The antibody Fv covered a face of β-strands and adjoining loops on its target, a YgdI/YgdR-like SH3-like domain-containing lipoprotein from a gammaproteobacterium. This surface mixed exposed tyrosines with basic and acidic side chains. All structures and binding effects described here came from modeling, and none was tested by experiment.

Target sequence: MTKKLSFALLSLLLLSACTNYFSQYRTVYRIETTDGHRYYSSRQPSLNKSAGIYEIKDLDGNEYRIKQDLIYKVEKYKHKK

Starting Fv: VH: EVQLVQSGGGLVKPGGSLRLSCAASGITISSYAISWVRQAPGKGLEWVSVIFPSGNTHYADSVKGRFTISRDNSKNTLYLQMNSLRAEDTAVYYCARDIRRWDDSDDFDYWGQGTLVTVSS VL: DIQMTQSPSSLSASVGDRVTITCRASQSDSFRLNWYQQKPGKAPKLLIYAASNLESGVPSRFSGSGSETEFTLTISSLHPDDFATYYCQQDFGPTRGTFGQGTKVEIK

Predicted starting complex, target first:
């Protein structure tokens, strides 16, 4: 009985540790324009294909609409909270 | 496939001028942010300047007002005009490209071979 | 301006050793840090971008970690080919990259 409980508890602790490890990080998108301006967002930029415009909501909640050809690069990375 | 070939270095006296060139092949330089980075003999790397696809430029404080980055798109060539040179500008100068587009598969780092500039009396 | 301080300035190690290099930023919020390798007489080569992403073609014994003000480059088992100087570089804001002063790794 104690060995079965210890194994179940260890398994829950391992699952909790994995969940806590991943929750220590958040995904950040850095969007850089062809003039060198940078935007930081928690969400992937949305493309409006018919208008050719990316919609960006930055980390402060400000919204931007940027023509597709003005985007130089977008980088996704994980940032430790 | 992508190459950055540098030229224009040499020996110059303090107060003199030089123009460095960085000729690109395999890419169109006006589509990329390209920097100059220098390394004094036996020292570390120091960022000098950048030009963005829009034409916007930025400079390190140590070179502002003396150095000018530019490009000639018809020659696919980047330039660094260096005026009022000082002994502390003695270094190997590299042109370097940072290219990452999210619609491209890979992020590539390309450097020129380096050009020595010696500023000496 | 963000200052980047590396430690140690140099080290000597044997083939097979685990090597760790630390880079500290003077400000607490960095979204991107790169690691470069430079061999004598050659241009620098990118190893790690955005703190922990391995560049294509770089051996898996290289790894990067850290965030905010402290970043680490680790070589899990040093090879003779890893004799070089290593630089960290921050890359945020409108100006490109401040480099650390470098760490020279010498093979015994």

Numbering runs sequentially along each chain. Binder residues are marked VH or VL, and all others belong to the target. At the start, VH lay over the Thr34–Gly36 turn and Tyr72, while VL faced Arg30, Arg38, Tyr40, Glu75 and Tyr77. Each design was built from and compared with the reference, meaning the best design up to that point.

Substituting VH Ser54 to Gln, in CDR-H2, was predicted to improve binding. The serine had hydrogen-bonded to the backbone of Thr34 and rested against Asp35. Glutamine kept the backbone-to-backbone bond, made a further hydrogen bond to Thr34 and packed against both residues. Its longer reach probably covered the turn more fully. This design became the reference.

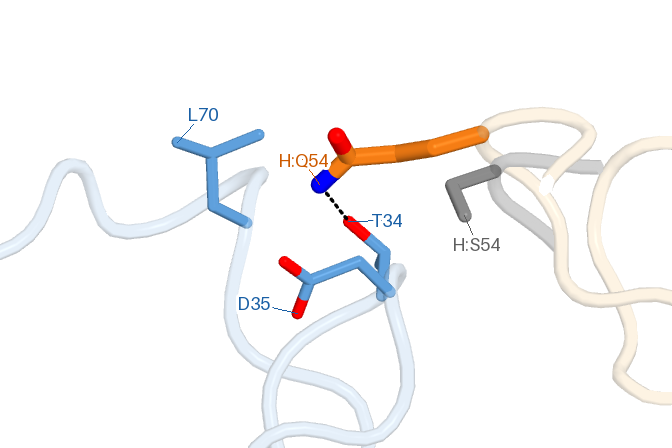
VH Ser54 to Gln beside Thr34, Asp35 and Leu70, with the old side chain in gray, the new one in orange and target residues in blue. Throughout, dashed lines are the polar contacts of just the one model drawn; the text follows the consensus of the predictions, so the two can differ.

VL Phe31 to Leu, in CDR-L1, was predicted to impair binding. The phenyl ring had lain against Tyr40, Tyr77 and His79. Leucine kept the latter two and touched Lys78, but no longer reached Tyr40, which may explain the cost. VL Arg32 gained packing against Glu75, but the substitution was dropped.

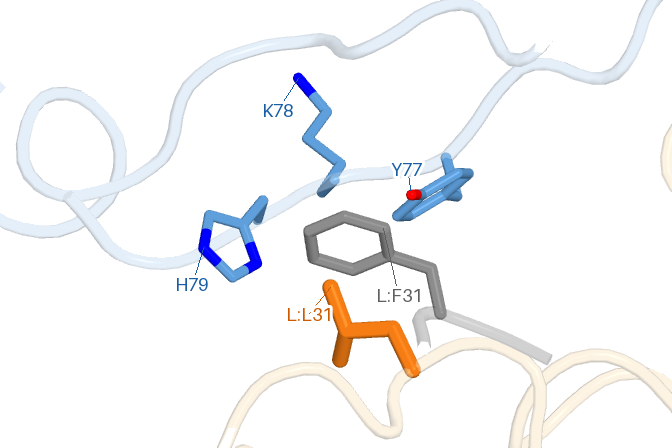
VL Phe31 to Leu near Tyr77, Lys78 and His79, with the old binder laid onto the new pose.

Combining VL Phe31 to Asp with VL Arg32 to Thr improved predicted binding. VL Arg32 had held a positive charge close to Arg30, Arg38 and Lys73, whereas threonine simply packed against Tyr77. The aspartate formed salt bridges with Arg30 and Arg38, hydrogen-bonded to Tyr40 and Tyr77, and still packed on Tyr40. Elsewhere, VH Arg100 and VL Asn53 gained bonds to the backbone of Asp69 and Lys76, respectively, and VL Tyr49 met Glu75. Replacing repulsion with attraction at the basic patch was a plausible cause, though neither substitution was tried alone. Both entered the reference.

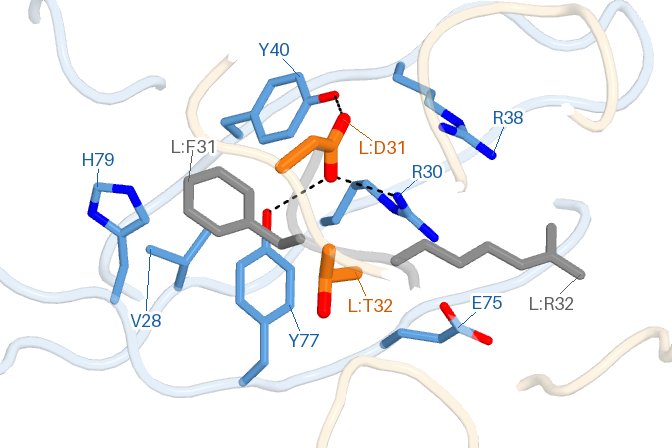
VL Phe31 to Asp and VL Arg32 to Thr with Arg30, Arg38, Tyr40, Glu75 and Tyr77.

VH Asp98 to Met together with VL Asp91 to Gln was predicted to impair binding severely. In CDR-H3, VH Asp98 had paired with Lys73 and made a backbone hydrogen bond with Tyr72. In CDR-L3, VL Asp91 had paired with Arg30 and Arg38. The variant could not be placed on the target with confidence, so its contacts were unknown. Removing two acids from opposite a basic surface may have been too much, but their shares could not be separated. Both aspartates stayed.

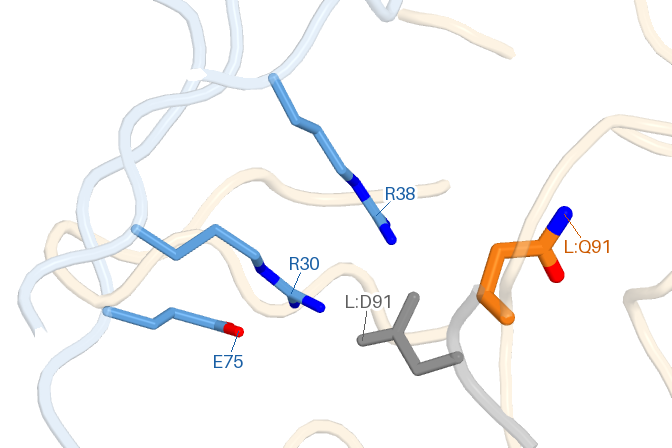
VL Asp91 to Gln near Arg30, Arg38 and Glu75, with the variant laid onto the earlier design's pose.

With VL Thr32 to Tyr and VL Pro94 to Ser, predicted binding was impaired. The tyrosine packed against Arg30, Glu75 and Tyr77 and hydrogen-bonded to Glu75. However, VL Asp31 lost both salt bridges and engaged Tyr77, His79 and Lys80, and VH Arg100 lost its bond to Asp69. The serine also gave up the proline's contact with Gly36. A bulky ring may have displaced the neighboring acid, or CDR-L3 may have missed its rigid proline. Neither substitution was kept.

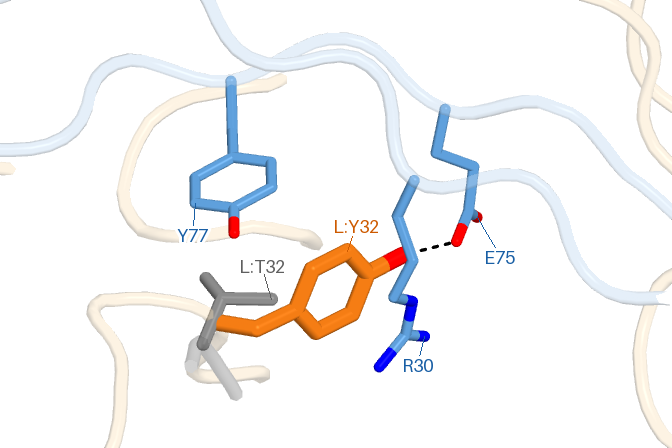
VL Thr32 to Tyr among Arg30, Glu75 and Tyr77.

VL Asp91 to Thr, paired with VL Pro94 to Tyr, was predicted to impair binding greatly. The Fv shifted on the target, and neither new residue held a steady contact. The links from these positions to Arg30, Arg38 and Gly36 disappeared, as did the packing of VL Ala50 on Tyr77. This design alone could not distinguish the lost charge from the effect of a large ring replacing proline. The reference stood.

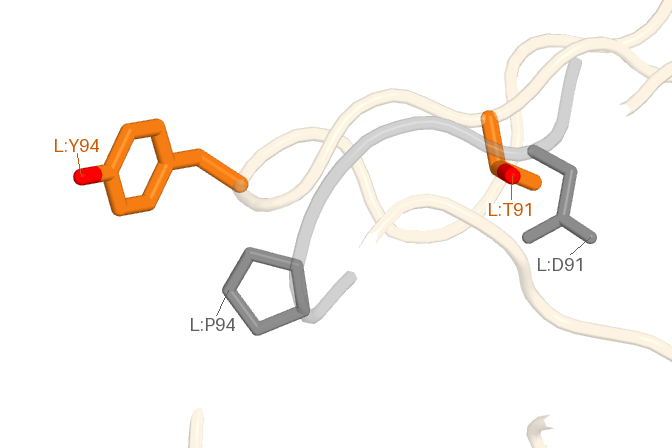
VL Asp91 to Thr and VL Pro94 to Tyr, with the old binder laid onto the new pose.

VH Asp103 to Asn left predicted binding essentially unchanged. Both side chains only grazed Tyr54, so the charge at this edge of CDR-H3 appeared to matter little. The aspartate was retained.

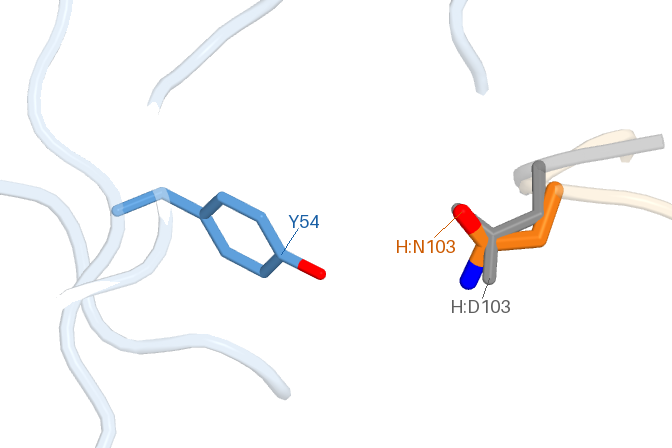
VH Asp103 to Asn near Tyr54.

For VH Phe52 to Leu with the framework substitution VL Tyr49 to Trp, the prediction was greatly impaired binding. The phenylalanine had covered Asp35 and Gly36, but leucine reached only Asp35. Glycine leaves the backbone exposed, a surface that a flat ring can suit well. Tryptophan packed on Glu75 as tyrosine had, yet the salt bridge from VH Arg101 to Glu75 was lost, along with the bonds from VH Arg100 to Asp69 and VL Asn53 to Lys76. Either substitution could have contributed, and both were discarded.

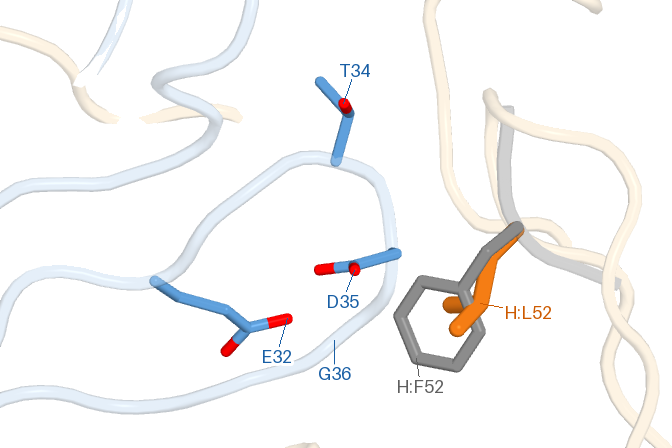
VH Phe52 to Leu beside Glu32, Thr34, Asp35 and Gly36.

VL Asn53 to Asp, in CDR-L2, made little difference to predicted binding. The asparagine had hydrogen-bonded to the backbone of Lys76, whereas aspartate hardly touched that residue and formed no salt bridge. VL Glu68 gained contact with Lys80 while VL Ala50 left Tyr77, changes that may have offset each other. The reference kept its asparagine.

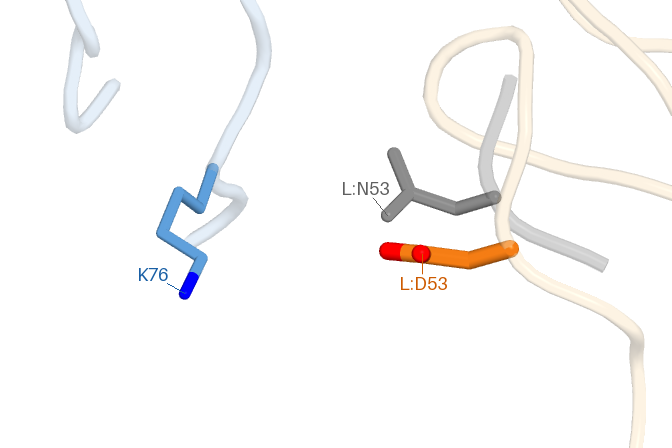
VL Asn53 to Asp near Lys76.

The design with VL Ser30 to Tyr and VL Thr32 to Ile was predicted to bind about as well as the reference. The serine had only brushed Tyr77 and His79, but tyrosine packed on Tyr40 and Leu59 and made a backbone hydrogen bond with Tyr77. Isoleucine added Arg30 to the existing Tyr77 contact. Meanwhile VL Asp31 lost both salt bridges and its bond to Tyr40. New packing seemed to have been traded for polar contacts, and the pair was not carried forward.

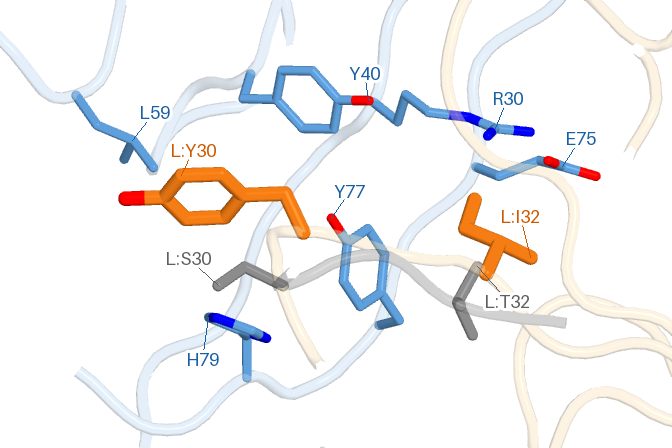
VL Ser30 to Tyr and VL Thr32 to Ile with Arg30, Tyr40, Leu59 and Tyr77.

Reverting VH Gln54 to Ser while substituting VL Thr32 to Leu was predicted to impair binding. Serine kept the backbone bond with Thr34 but lost the glutamine's additional bond and packing there. Leucine reached Arg30 as well as Tyr77, and VL Asp31 again lost its links to Arg30, Arg38 and Tyr40. Every design with a larger residue in place of VL Thr32 had now lost those salt bridges, which suggested crowding, though the reversion could also account for this result. Neither change was adopted.

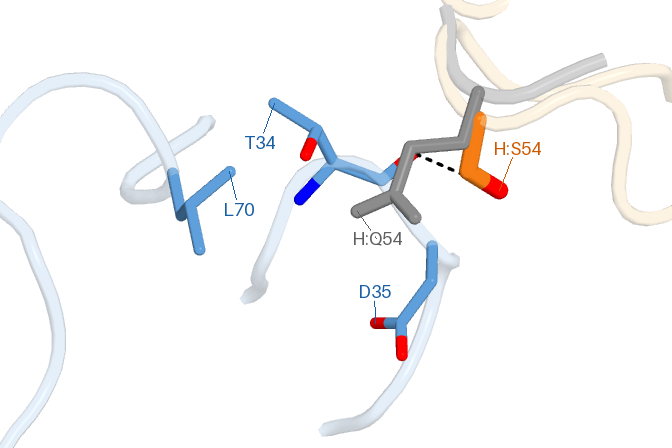
VH Gln54 to Ser beside Thr34, Asp35 and Leu70.

VH Ser31 to Thr plus VL Asp91 to Thr had no appreciable effect on predicted binding. The CDR-H1 position remained at the fringe of Tyr72. VL Thr91 lost the salt bridges but kept the backbone hydrogen bonds with Arg30 and Arg38, added a bond to Arg30 and removed a negative charge from beside Glu75. The acid was therefore dispensable here, suggesting that the earlier shift in pose owed more to VL Pro94 to Tyr, or to that combination. The reference was unchanged.

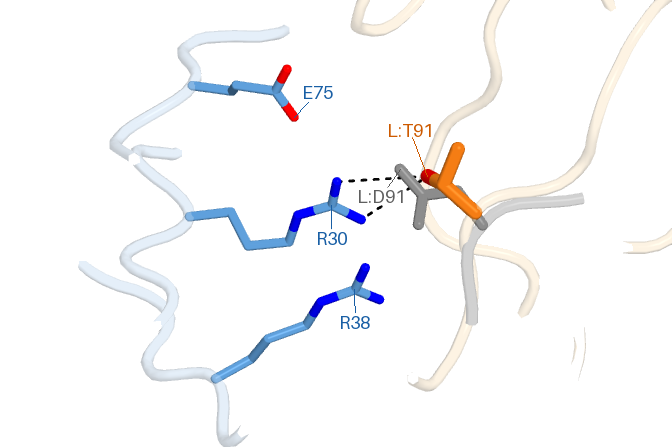
VL Asp91 to Thr with Arg30, Arg38 and Glu75.

Binding was predicted to be impaired by VL Asn53 to Ile with VL Phe92 to Ile. VL Ile53 could not reproduce the bond to Lys76, and VL Ala50 lost Tyr77, while VL Ile92 sat as marginally against Arg38 as phenylalanine had. Aspartate in place of VL Asn53 had incurred the same losses without a clear penalty, so the contacts did not explain this result. Both substitutions were set aside.

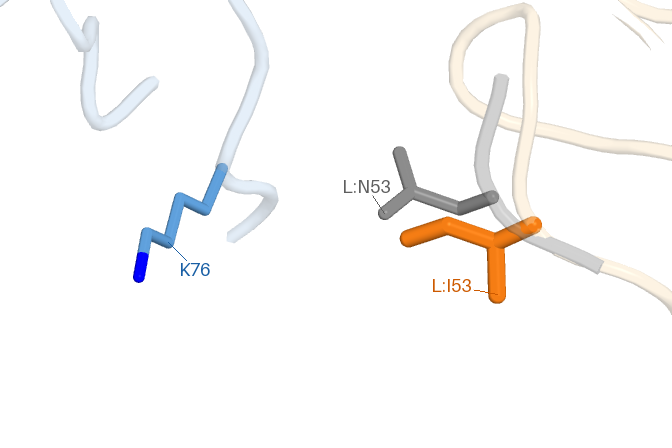
VL Asn53 to Ile near Lys76.

VL Asn53 to Asp, this time with VL Asp91 to Glu, left predicted binding about level. The longer acid kept salt bridges with Arg30 and Arg38 and reached Lys73 too, but lost the backbone bond with Arg38 and remained close to Glu75. The bond to Lys76 disappeared again, VL Tyr49 left Glu75, and VL Ala50 moved from Tyr77 to Glu75. An extra ion pair thus brought no net advantage, and the reference stayed.

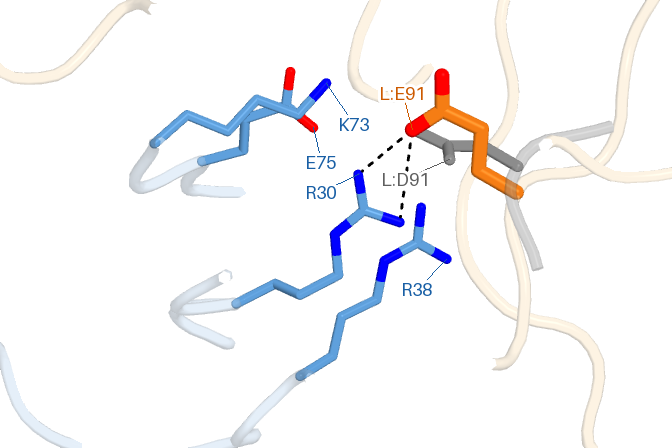
VL Asp91 to Glu among Arg30, Arg38, Lys73 and Glu75.

VH Gln54 to Ala and VH Trp102 to Val were together predicted to improve binding. Alanine preserved the backbone bond with Thr34 and the contact with Asp35, so the glutamine's extra interactions were not essential. In CDR-H3, valine packed against Tyr54 and Ile71 just as tryptophan had. VL Glu68 gained Lys80, while VH Arg101 lost its salt bridge with Glu75. The contacts offered no clear reason for the gain, although a compact side chain may have fitted the hydrophobic patch more easily. This became the reference.

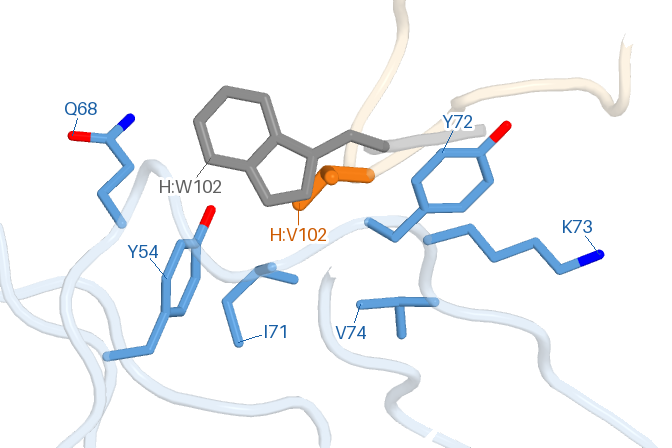
VH Trp102 to Val with Tyr54, Ile71, Tyr72, Lys73 and Val74.

VH Phe52 to Leu combined with VH Arg100 to Met was predicted to impair binding sharply. Leucine again failed to cover Gly36. Methionine still packed on Tyr72 but could not replace the arginine's hydrogen bonds to the backbone of Asp69 and Ile71, and VH Asp98 lost its hold on Tyr72. Gains elsewhere, including the restored salt bridge between VH Arg101 and Glu75, did not compensate. Both designs containing VH Leu52 had fared very poorly, which cast suspicion on it without isolating it. The pair was rejected.

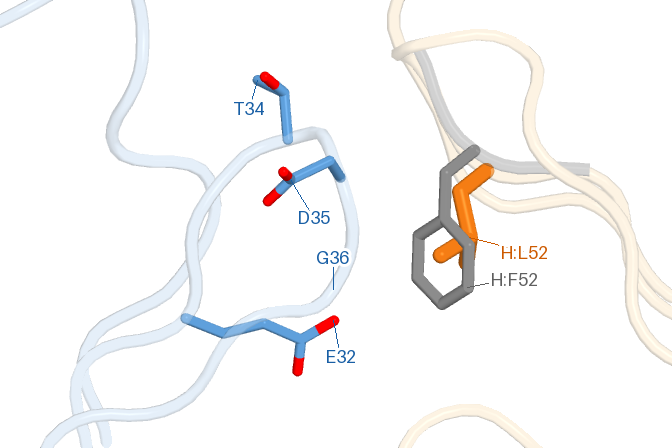
VH Phe52 to Leu next to Glu32, Thr34, Asp35 and Gly36.

VH Arg101 to Lys with VH Val102 to Trp impaired predicted binding. Tryptophan touched Lys73 and Val74 in addition to Tyr54 and Ile71. However, lysine only skimmed Lys73, and the backbone-to-backbone bond that VH Arg101 had made with Val74 was gone. So were the bonds from VH Asp98 to Tyr72 and from VH Arg100 to Asp69 and Ile71. One or both substitutions probably unseated CDR-H3 from the strand, and neither was kept.

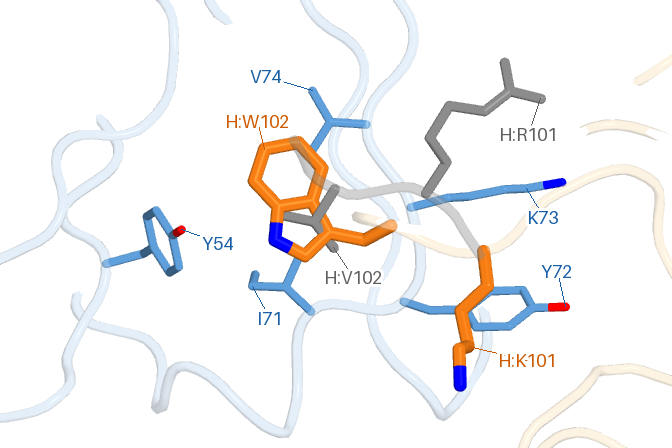
VH Arg101 to Lys and VH Val102 to Trp with Tyr54, Ile71, Tyr72, Lys73 and Val74.

The best design overall carried VH Ser54 to Ala, VH Trp102 to Val, VL Phe31 to Asp and VL Arg32 to Thr. Its interface was modeled with confidence, and it was predicted to bind far better than the starting Fv.

Final Fv: VH: EVQLVQSGGGLVKPGGSLRLSCAASGITISSYAISWVRQAPGKGLEWVSVIFPAGNTHYADSVKGRFTISRDNSKNTLYLQMNSLRAEDTAVYYCARDIRRVDDSDDFDYWGQGTLVTVSS VL: DIQMTQSPSSLSASVGDRVTITCRASQSDSDTLNWYQQKPGKAPKLLIYAASNLESGVPSRFSGSGSETEFTLTISSLHPDDFATYYCQQDFGPTRGTFGQGTKVEIK

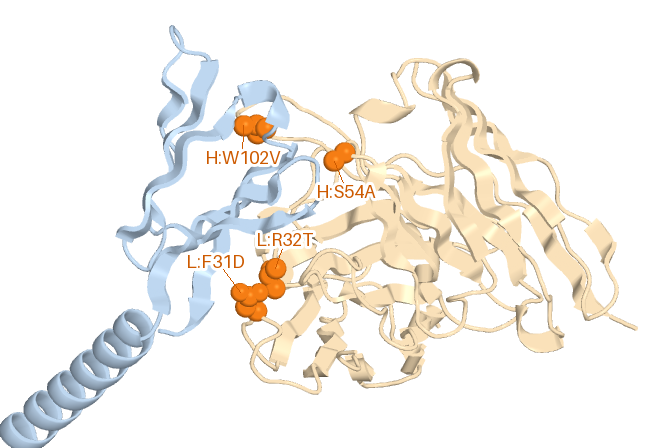
The final complex, with the target in pale blue, the binder in pale orange and the side chains that differ from the start as orange spheres.

The predictions favored a binder that held the target's backbone. VH Asp98, VH Arg100 and VH Arg101 hydrogen-bonded along the stretch from Asp69 to Val74, with VH Ala33 also holding Tyr72, and a compact hydrophobic residue, VH Val102, sufficed against Tyr54 and Ile71. At the Thr34–Gly36 turn, the favored arrangement was the aromatic VH Phe52 over Gly36 and a backbone bond from VH position 54, where alanine was enough.

Opposite Arg30, Arg38 and Lys73, the predictions favored acidic or small polar side chains. VH Asp98 paired with Lys73, and VL position 91 accepted aspartate, glutamate or threonine. VL Asp31 and the small VL Thr32 suited the neighboring Tyr77, although the final model showed VL Asp31 bonded only to that tyrosine, without its earlier salt bridges.

The changes to avoid, inferred mostly from paired substitutions, were a positive or bulky residue at VL position 32, removal of both VH Asp98 and VL Asp91, and replacement of VH Phe52, VH Arg100, VH Arg101 or VL Pro94. Added packing brought no predicted gain when existing hydrogen bonds and salt bridges were lost with it.